Side-chain preferences of a nanobody modelled against the copper chaperone CopZ

The target is CopZ from Bacillales, a small protein that ferries copper within the cell. Its site spans two helices, neighbouring loops and a strand residue. All structures and binding outcomes described here are computed, not measured.

Target sequence: MQNITLKVEGMSCNHCVNAVEGAVGKLGASAKVNLAGKSVAVEYDETKVSAAAIKEAIEDQGYDVVGE

Starting nanobody (VHH): QVQLVESGGGLVQAGDSLRLACAASGITDGFLIMGWFRQAPGKEREYIARIGAKHGFAYYADSVKGRYTISRDNAKNTAYLQMNSLKPEDTANYYCAAQRRGFDLEPEEYYDYWGQGTQVTVSS

Backbone model:
């Protein structure tokens, strides 16, 4: 299990939280969005899911992953 | 102005496959999140599938999981819905929808753009 916190731009409301947490959840990982901090904390099994896939899943929701 | 045009509907037999296409035009920047809904006679419109804007992660409603595949061709701004092992209960008007930023998957009020629909009829 690994923990990362991603910096994500463009998240502005509770509905984007559901999209981001849902998208990461569909990969088998767990995400918690902090809207005020513009961040997403992710816990994942690195033998099953890559950090790159998690970043791409968030980007596919129209938000920008700008750092770690 | 973004427009979505569905194609590929028709009459098929149970067990057949069909591929729907949704061509998007008028996009000025980026890629849209694209999805498919369907409405059977006498029922509310139902979420089926969604594909992410850039990298193409696919999401499916449980009712179609394992039988349908959503894909996209970003060069053509087109999303596809491959429907396999069709059943009479898959008979519906199929709508393409799109959103610029991701919200909840299923509520139709979060999709900004809609096509006119394409009819799929599956006879037994």
């Amino acid at each position: 299990m690994q923990n990362i916190t991603l910096k994500v731009e463009g998240m502005s409301c509770n509905h984007c939280v559901n999209a981001v947490e849902g998208a990461v959840g569909k990969l088998g990982a767990s995400a918690k969005v902090n809207l005020a901090g513009k961040s997403v904390a992710v816990e994942y099994d690195e033998t099953k899911v890559s950090a790159a896939a998690i970043k791409e899943a968030i980007e596919d929701q129209g938000y920008d992953v700008v750092g770690e | 102005q973004v427009q979505l045009v569905e194609s590929g509907g028709g009459l098929v037999q149970a067990g057949d496959s069909l591929r729907l296409a949704c061509a998007a035009s008028g996009i000025t920047d980026g890629f849209l999140i694209m999805g498919w809904f369907r409405q059977a006679p006498g029922k509310e419109r139902e979420y089926i599938a969604r594909i992410g804007a850039k990298h193409g992660f696919a999401y499916y409603a449980d009712s179609v999981k394992g039988r349908y595949t959503i894909s996209r061709d970003n060069a053509k701004n087109t999303a596809y819905l491959q429907m396999n092992s069709l059943k009479p209960e898959d008979t519906a008007n199929y709508y393409c929808a799109a959103q610029r930023r991701g919200f909840d998957l299923e509520p139709e009020e979060y999709y900004d753009y809609w096509g006119q629909g394409t009819q799929v009829t599956v006879s037994s």

Residues are numbered sequentially along each chain, not by an antibody scheme. The nanobody's CDR2 lies against the target's Glu56 to Gln61 and Ala23 to Leu27, while CDR3 reaches target His15, Asn18, Gly62 and Tyr63. Each variant carries swaps in the binder and is compared with the baseline, the best design so far.

1. Gln99Gly/Asp104Tyr, in CDR3, is predicted to diminish binding. Gln99 has no steady target contact, whereas Asp104 rests against and hydrogen-bonds to target Asn18. The variant has no reliable pose. A looser loop or a bulky ring in place of a small polar group could each be responsible.

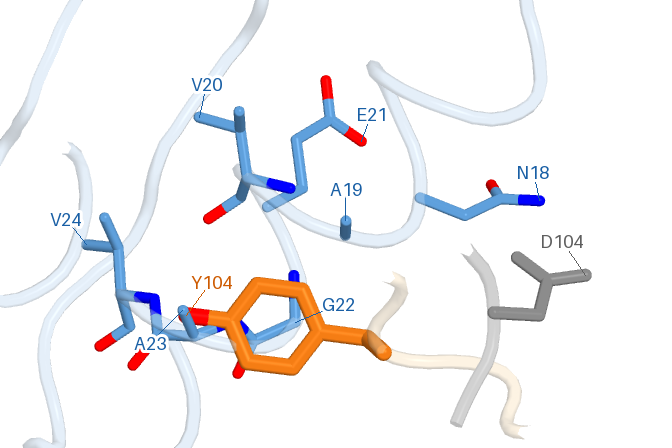
Asp104Tyr overlaid on the earlier pose near target Asn18 to Val24, with the old side chain gray, the new one orange and target residues blue. In every panel, a dashed line is a polar contact in that particular model; the text follows the consensus of the predictions, so the two can differ.

2. Tyr110Gln, also in CDR3, is predicted to be strongly deleterious. The tyrosine both stacks against and hydrogen-bonds to target His15, and without it the complex cannot be placed confidently. Glutamine can still form hydrogen bonds, so the ring's surface or reach probably matters.

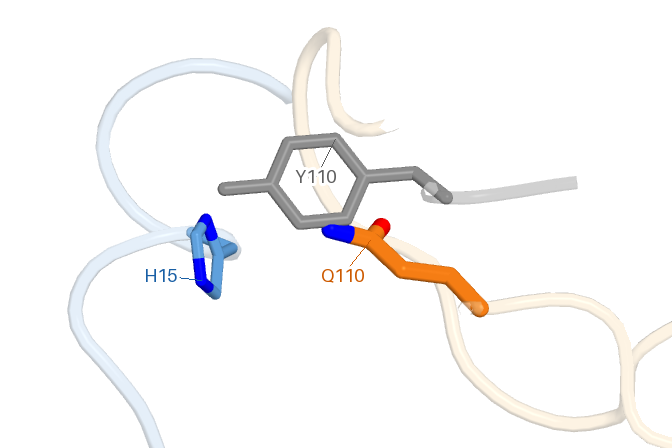
Tyr110Gln beside target His15.

3. Phe57Tyr, in CDR2, is predicted to be neutral. The ring still lies on target Leu27, Glu56 and Ala57, gaining a hydrogen bond to Glu56 but giving up packing against target Ala53 and Asp60. These changes may offset each other, and the baseline keeps phenylalanine.

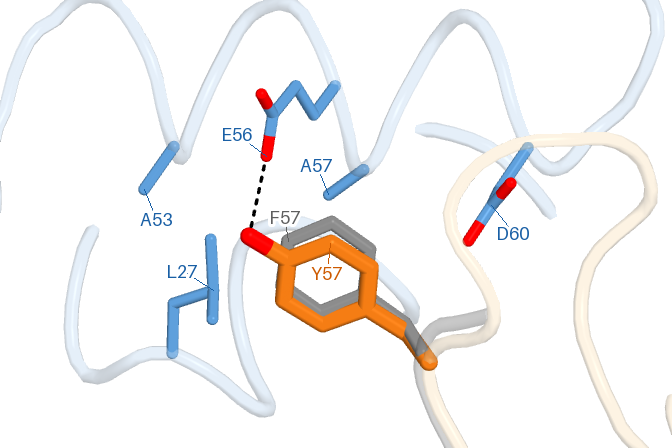
Phe57Tyr with target Leu27, Ala53, Glu56, Ala57 and Asp60.

4. The CDR3 pair Arg101Ser/Asp104Thr underperforms badly in silico. Arg101 lies along target Tyr63 and hydrogen-bonds to the Gly62 backbone, while Asp104 engages target Asn18. No dependable pose emerges. Serine is probably too short to replace arginine here, although the two swaps cannot be separated.

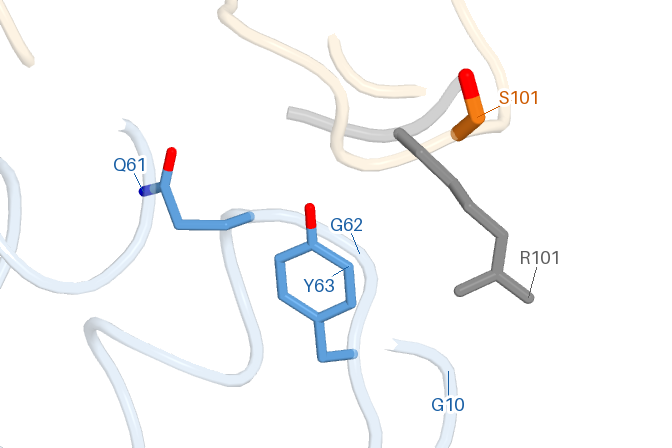
Arg101Ser with target Gly10, Gln61, Gly62 and Tyr63.

5. Gly52Asn, in CDR2, is predicted to diminish binding sharply. The glycine only grazes target Asp60, yet replacing it leaves the pose unresolved. Lost contacts do not explain this; a side chain may crowd or distort the following turn, whose backbone holds Asp60.

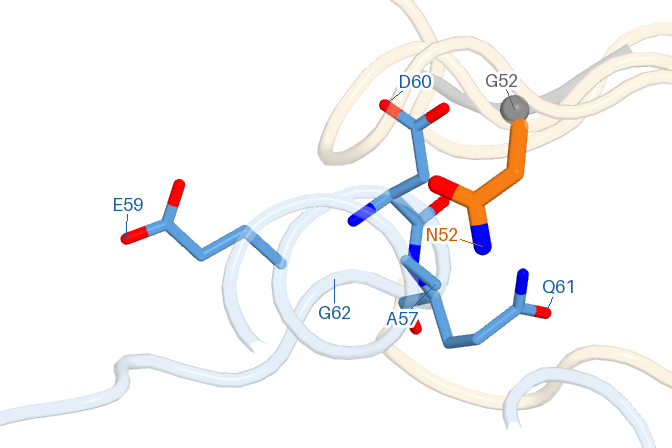
Gly52Asn overlaid on the earlier pose near target Ala57 and Glu59 to Gly62.

6. Gly52Tyr/Tyr59Leu, both in CDR2, likewise falls far below the baseline in silico, with no credible pose. A large ring replaces the glycine, and leucine replaces a tyrosine that touches target Ala23 and Lys26 and hydrogen-bonds to Gln61. Either crowding or the missing hydroxyl could account for the result.

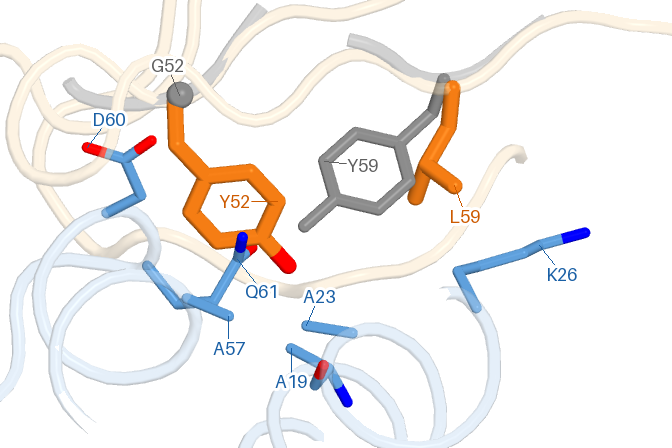
Gly52Tyr/Tyr59Leu overlaid on the earlier pose near target Ala19, Ala23, Lys26, Ala57, Asp60 and Gln61.

7. Phe57Trp/Arg101Lys is predicted to leave binding essentially unchanged. Tryptophan covers much the same target patch as phenylalanine and adds a hydrogen bond to Glu56, while lysine reproduces arginine's contacts with target Gly62 and Tyr63. Binder Tyr59 loses its bond to target Gln61. These conservative swaps appear tolerated together, but are not retained.

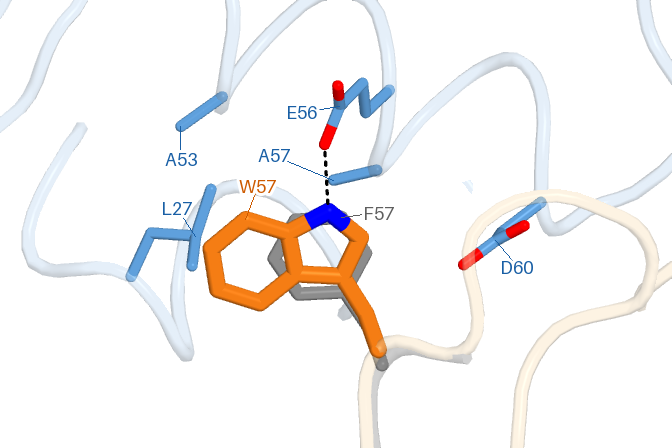
Phe57Trp with target Leu27, Ala53, Glu56, Ala57 and Asp60.

8. Gly56Leu/Gly102Ala is predicted to boost binding greatly, and becomes the baseline. In CDR2, Leu56 adds packing against target Glu56, Ala57 and Asp60; in CDR3, Ala102 adds packing against target Gln61. Both keep their backbone hydrogen bonds. Binder Lys54 also replaces His55 against the target's acidic Glu56, Glu59 and Asp60. Extra buried surface is a plausible cause, though this variant alone cannot apportion credit.

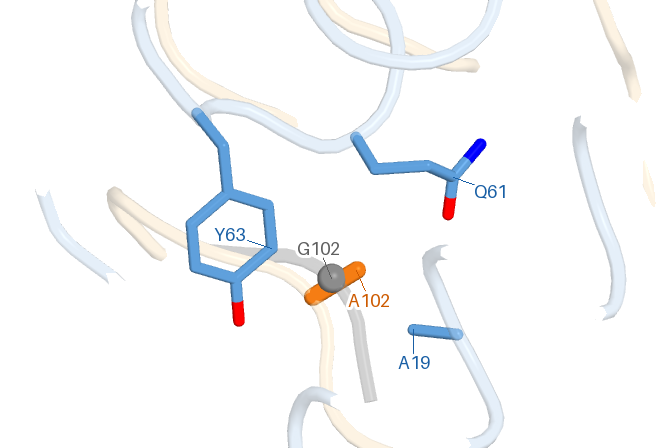
Gly102Ala with target Ala19, Gln61 and Tyr63.

9. Tyr59Leu, now tested alone, is predicted to be highly deleterious. In this baseline the tyrosine leans on target Lys26 and hydrogen-bonds to Gln61. Leucine is shorter and cannot make that bond, which may be why no convincing complex forms.

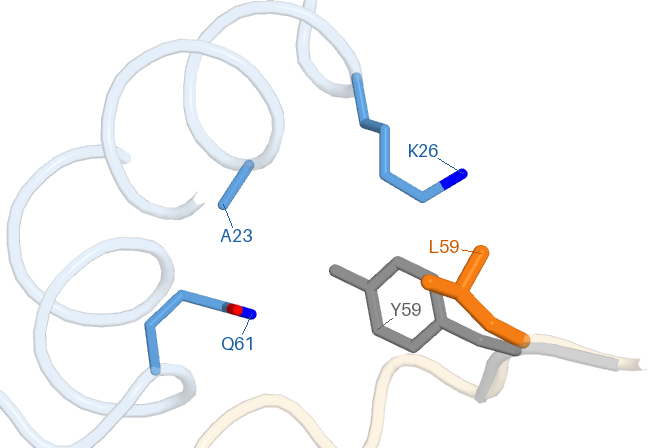
Tyr59Leu overlaid on the earlier pose near target Ala23, Lys26 and Gln61.

10. Phe57Val underperforms by a wide margin in silico. The ring now spans target Ala23, Lys26, Leu27 and Ala57, but valine reaches only the first two, and binder Tyr59 loses its bond to target Gln61. Hydrophobicity alone seems insufficient without the size to bridge both helices.

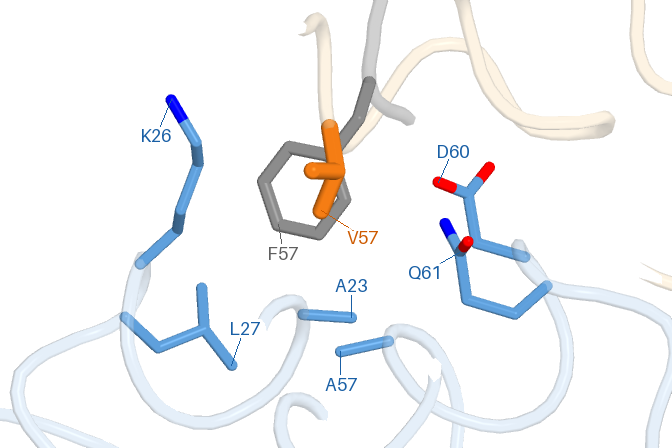
Phe57Val with target Ala23, Lys26, Leu27, Ala57, Asp60 and Gln61.

11. Phe57Arg/Asp104Tyr is predicted to weaken binding severely, and yields no trustworthy pose. Arginine would bring positive charge to a largely nonpolar patch beside target Lys26. Tyrosine displaces an aspartate that now hydrogen-bonds to both target His15 and Asn18. Either swap might be at fault.

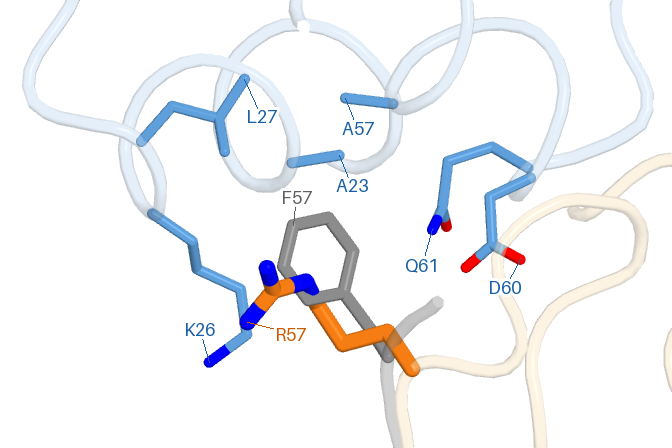
Phe57Arg overlaid on the earlier pose near target Ala23, Lys26, Leu27, Ala57, Asp60 and Gln61.

12. For Leu56Phe/Arg100Glu, the prediction is a large loss of binding, again without a settled pose. Arg100, in CDR3, forms a salt bridge with target Asp64 and hydrogen-bonds to the Gly62 backbone, so glutamate would likely be repelled. Phenylalanine may also fit leucine's place on the helix poorly, but neither effect is isolated.

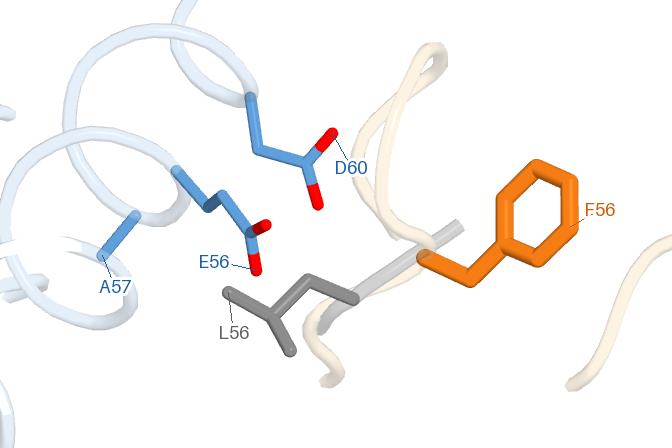
Leu56Phe with target Glu56, Ala57 and Asp60.

13. The reversion Ala102Gly is predicted to be neutral. Packing against target Gln61 disappears, but the backbone bonds to Gln61 and Tyr63 persist. The methyl group thus seems dispensable, pointing to Leu56 as the main source of the gain in variant 8. The baseline keeps alanine.

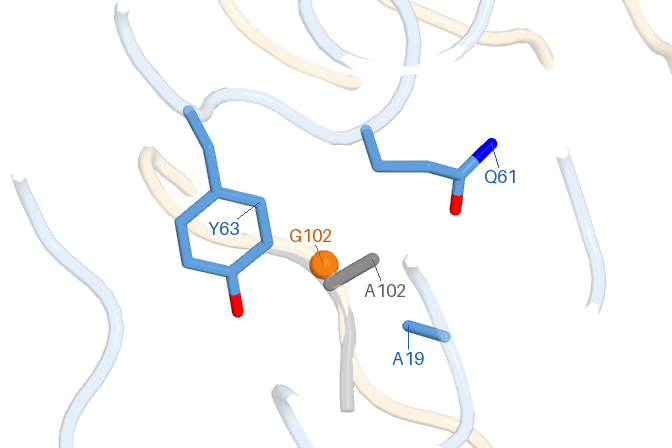
Ala102Gly with target Ala19, Gln61 and Tyr63.

14. Phe57Val/Asp104Asn is predicted to be markedly deleterious, and its pose is uncertain. The swaps remove the ring between the target helices and the negative charge beside target His15 and Asn18. Since valine alone fares very poorly, little can be concluded about asparagine.

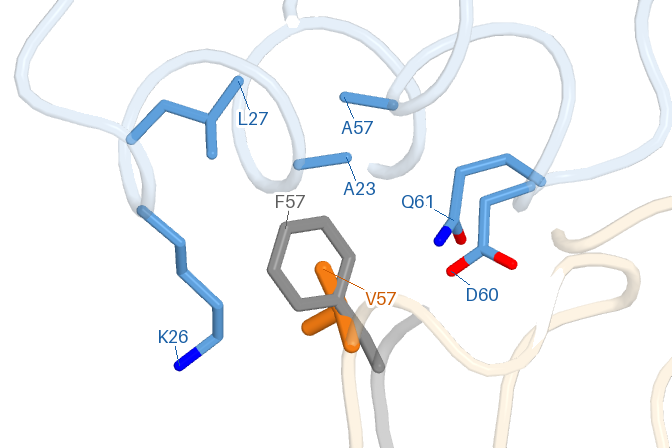
Phe57Val near target Ala23, Lys26, Leu27, Ala57, Asp60 and Gln61.

15. Leu56Asn underperforms in silico. Asparagine keeps the backbone bond to target Asp60 but loses the packing against Glu56, Ala57 and Asp60, and binder His55 takes back the acidic patch from Lys54. This resembles the glycine arrangement, suggesting that leucine's nonpolar bulk both covers the helix and helps position the turn.

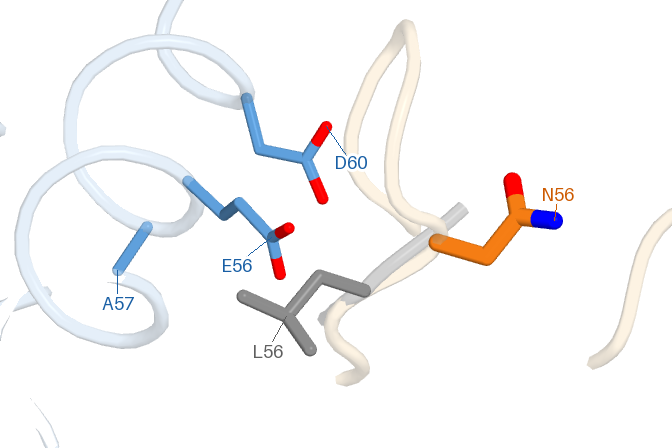
Leu56Asn with target Glu56, Ala57 and Asp60.

16. Arg101Tyr outperforms the baseline in silico and is retained. Arginine's salt bridge with target Asp64 and hydrogen bond to Gly62 give way to a ring lying across target Gly10, Gly62 and Tyr63. Binder Arg50 loses its bond to target Gln61, and Phe103 its contact with target Cys13. A flat ring may suit this glycine-rich surface, especially as binder Arg100 still pairs with Asp64.

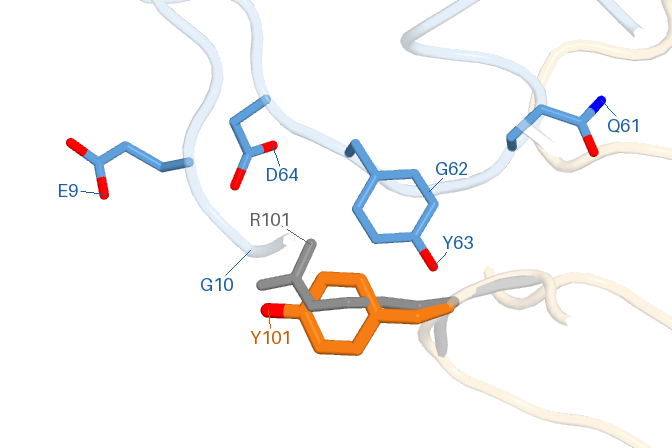
Arg101Tyr with target Glu9, Gly10 and Gln61 to Asp64.

The best design is Gly56Leu/Arg101Tyr/Gly102Ala. It is predicted to bind far better than the starting nanobody, with moderate confidence in the modelled interface.

Final sequence: QVQLVESGGGLVQAGDSLRLACAASGITDGFLIMGWFRQAPGKEREYIARIGAKHLFAYYADSVKGRYTISRDNAKNTAYLQMNSLKPEDTANYYCAAQRYAFDLEPEEYYDYWGQGTQVTVSS

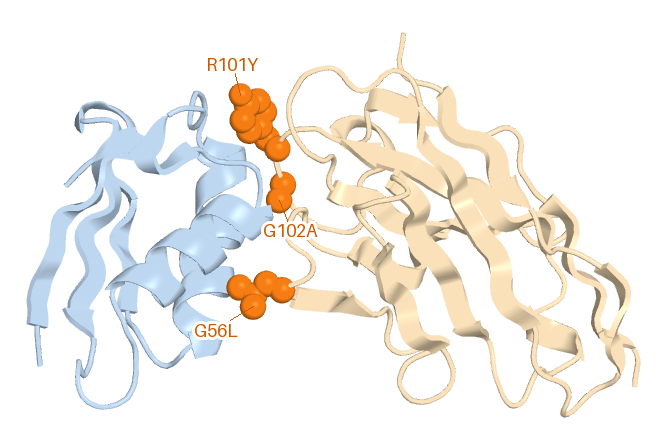
The final complex, with the target pale blue, the binder pale orange and side chains that differ from the start as orange spheres.

Against CopZ, the predictions favor a CDR2 turn whose backbone grips target Asp60, with glycine at binder position 52 and leucine at 56 to cover the helix. Binder position 57 calls for an aromatic ring between the helices, and 59 for a tyrosine reaching target Gln61. In CDR3, they favor tyrosine at 101 over the target's glycines, glycine or alanine at 102, and tyrosine at 110 against target His15. The final model also pairs binder Lys54 and Arg100 with target Glu59 and Asp64, although neither is tested alone.

The predictions argue against adding a side chain at binder position 52, making 56 polar, shrinking 57, or removing the rings at 59 and 110. Charge reversal at 100 and replacement of Asp104 warrant caution, but occur only alongside other swaps, and Asp104 is not among the final model's contacts.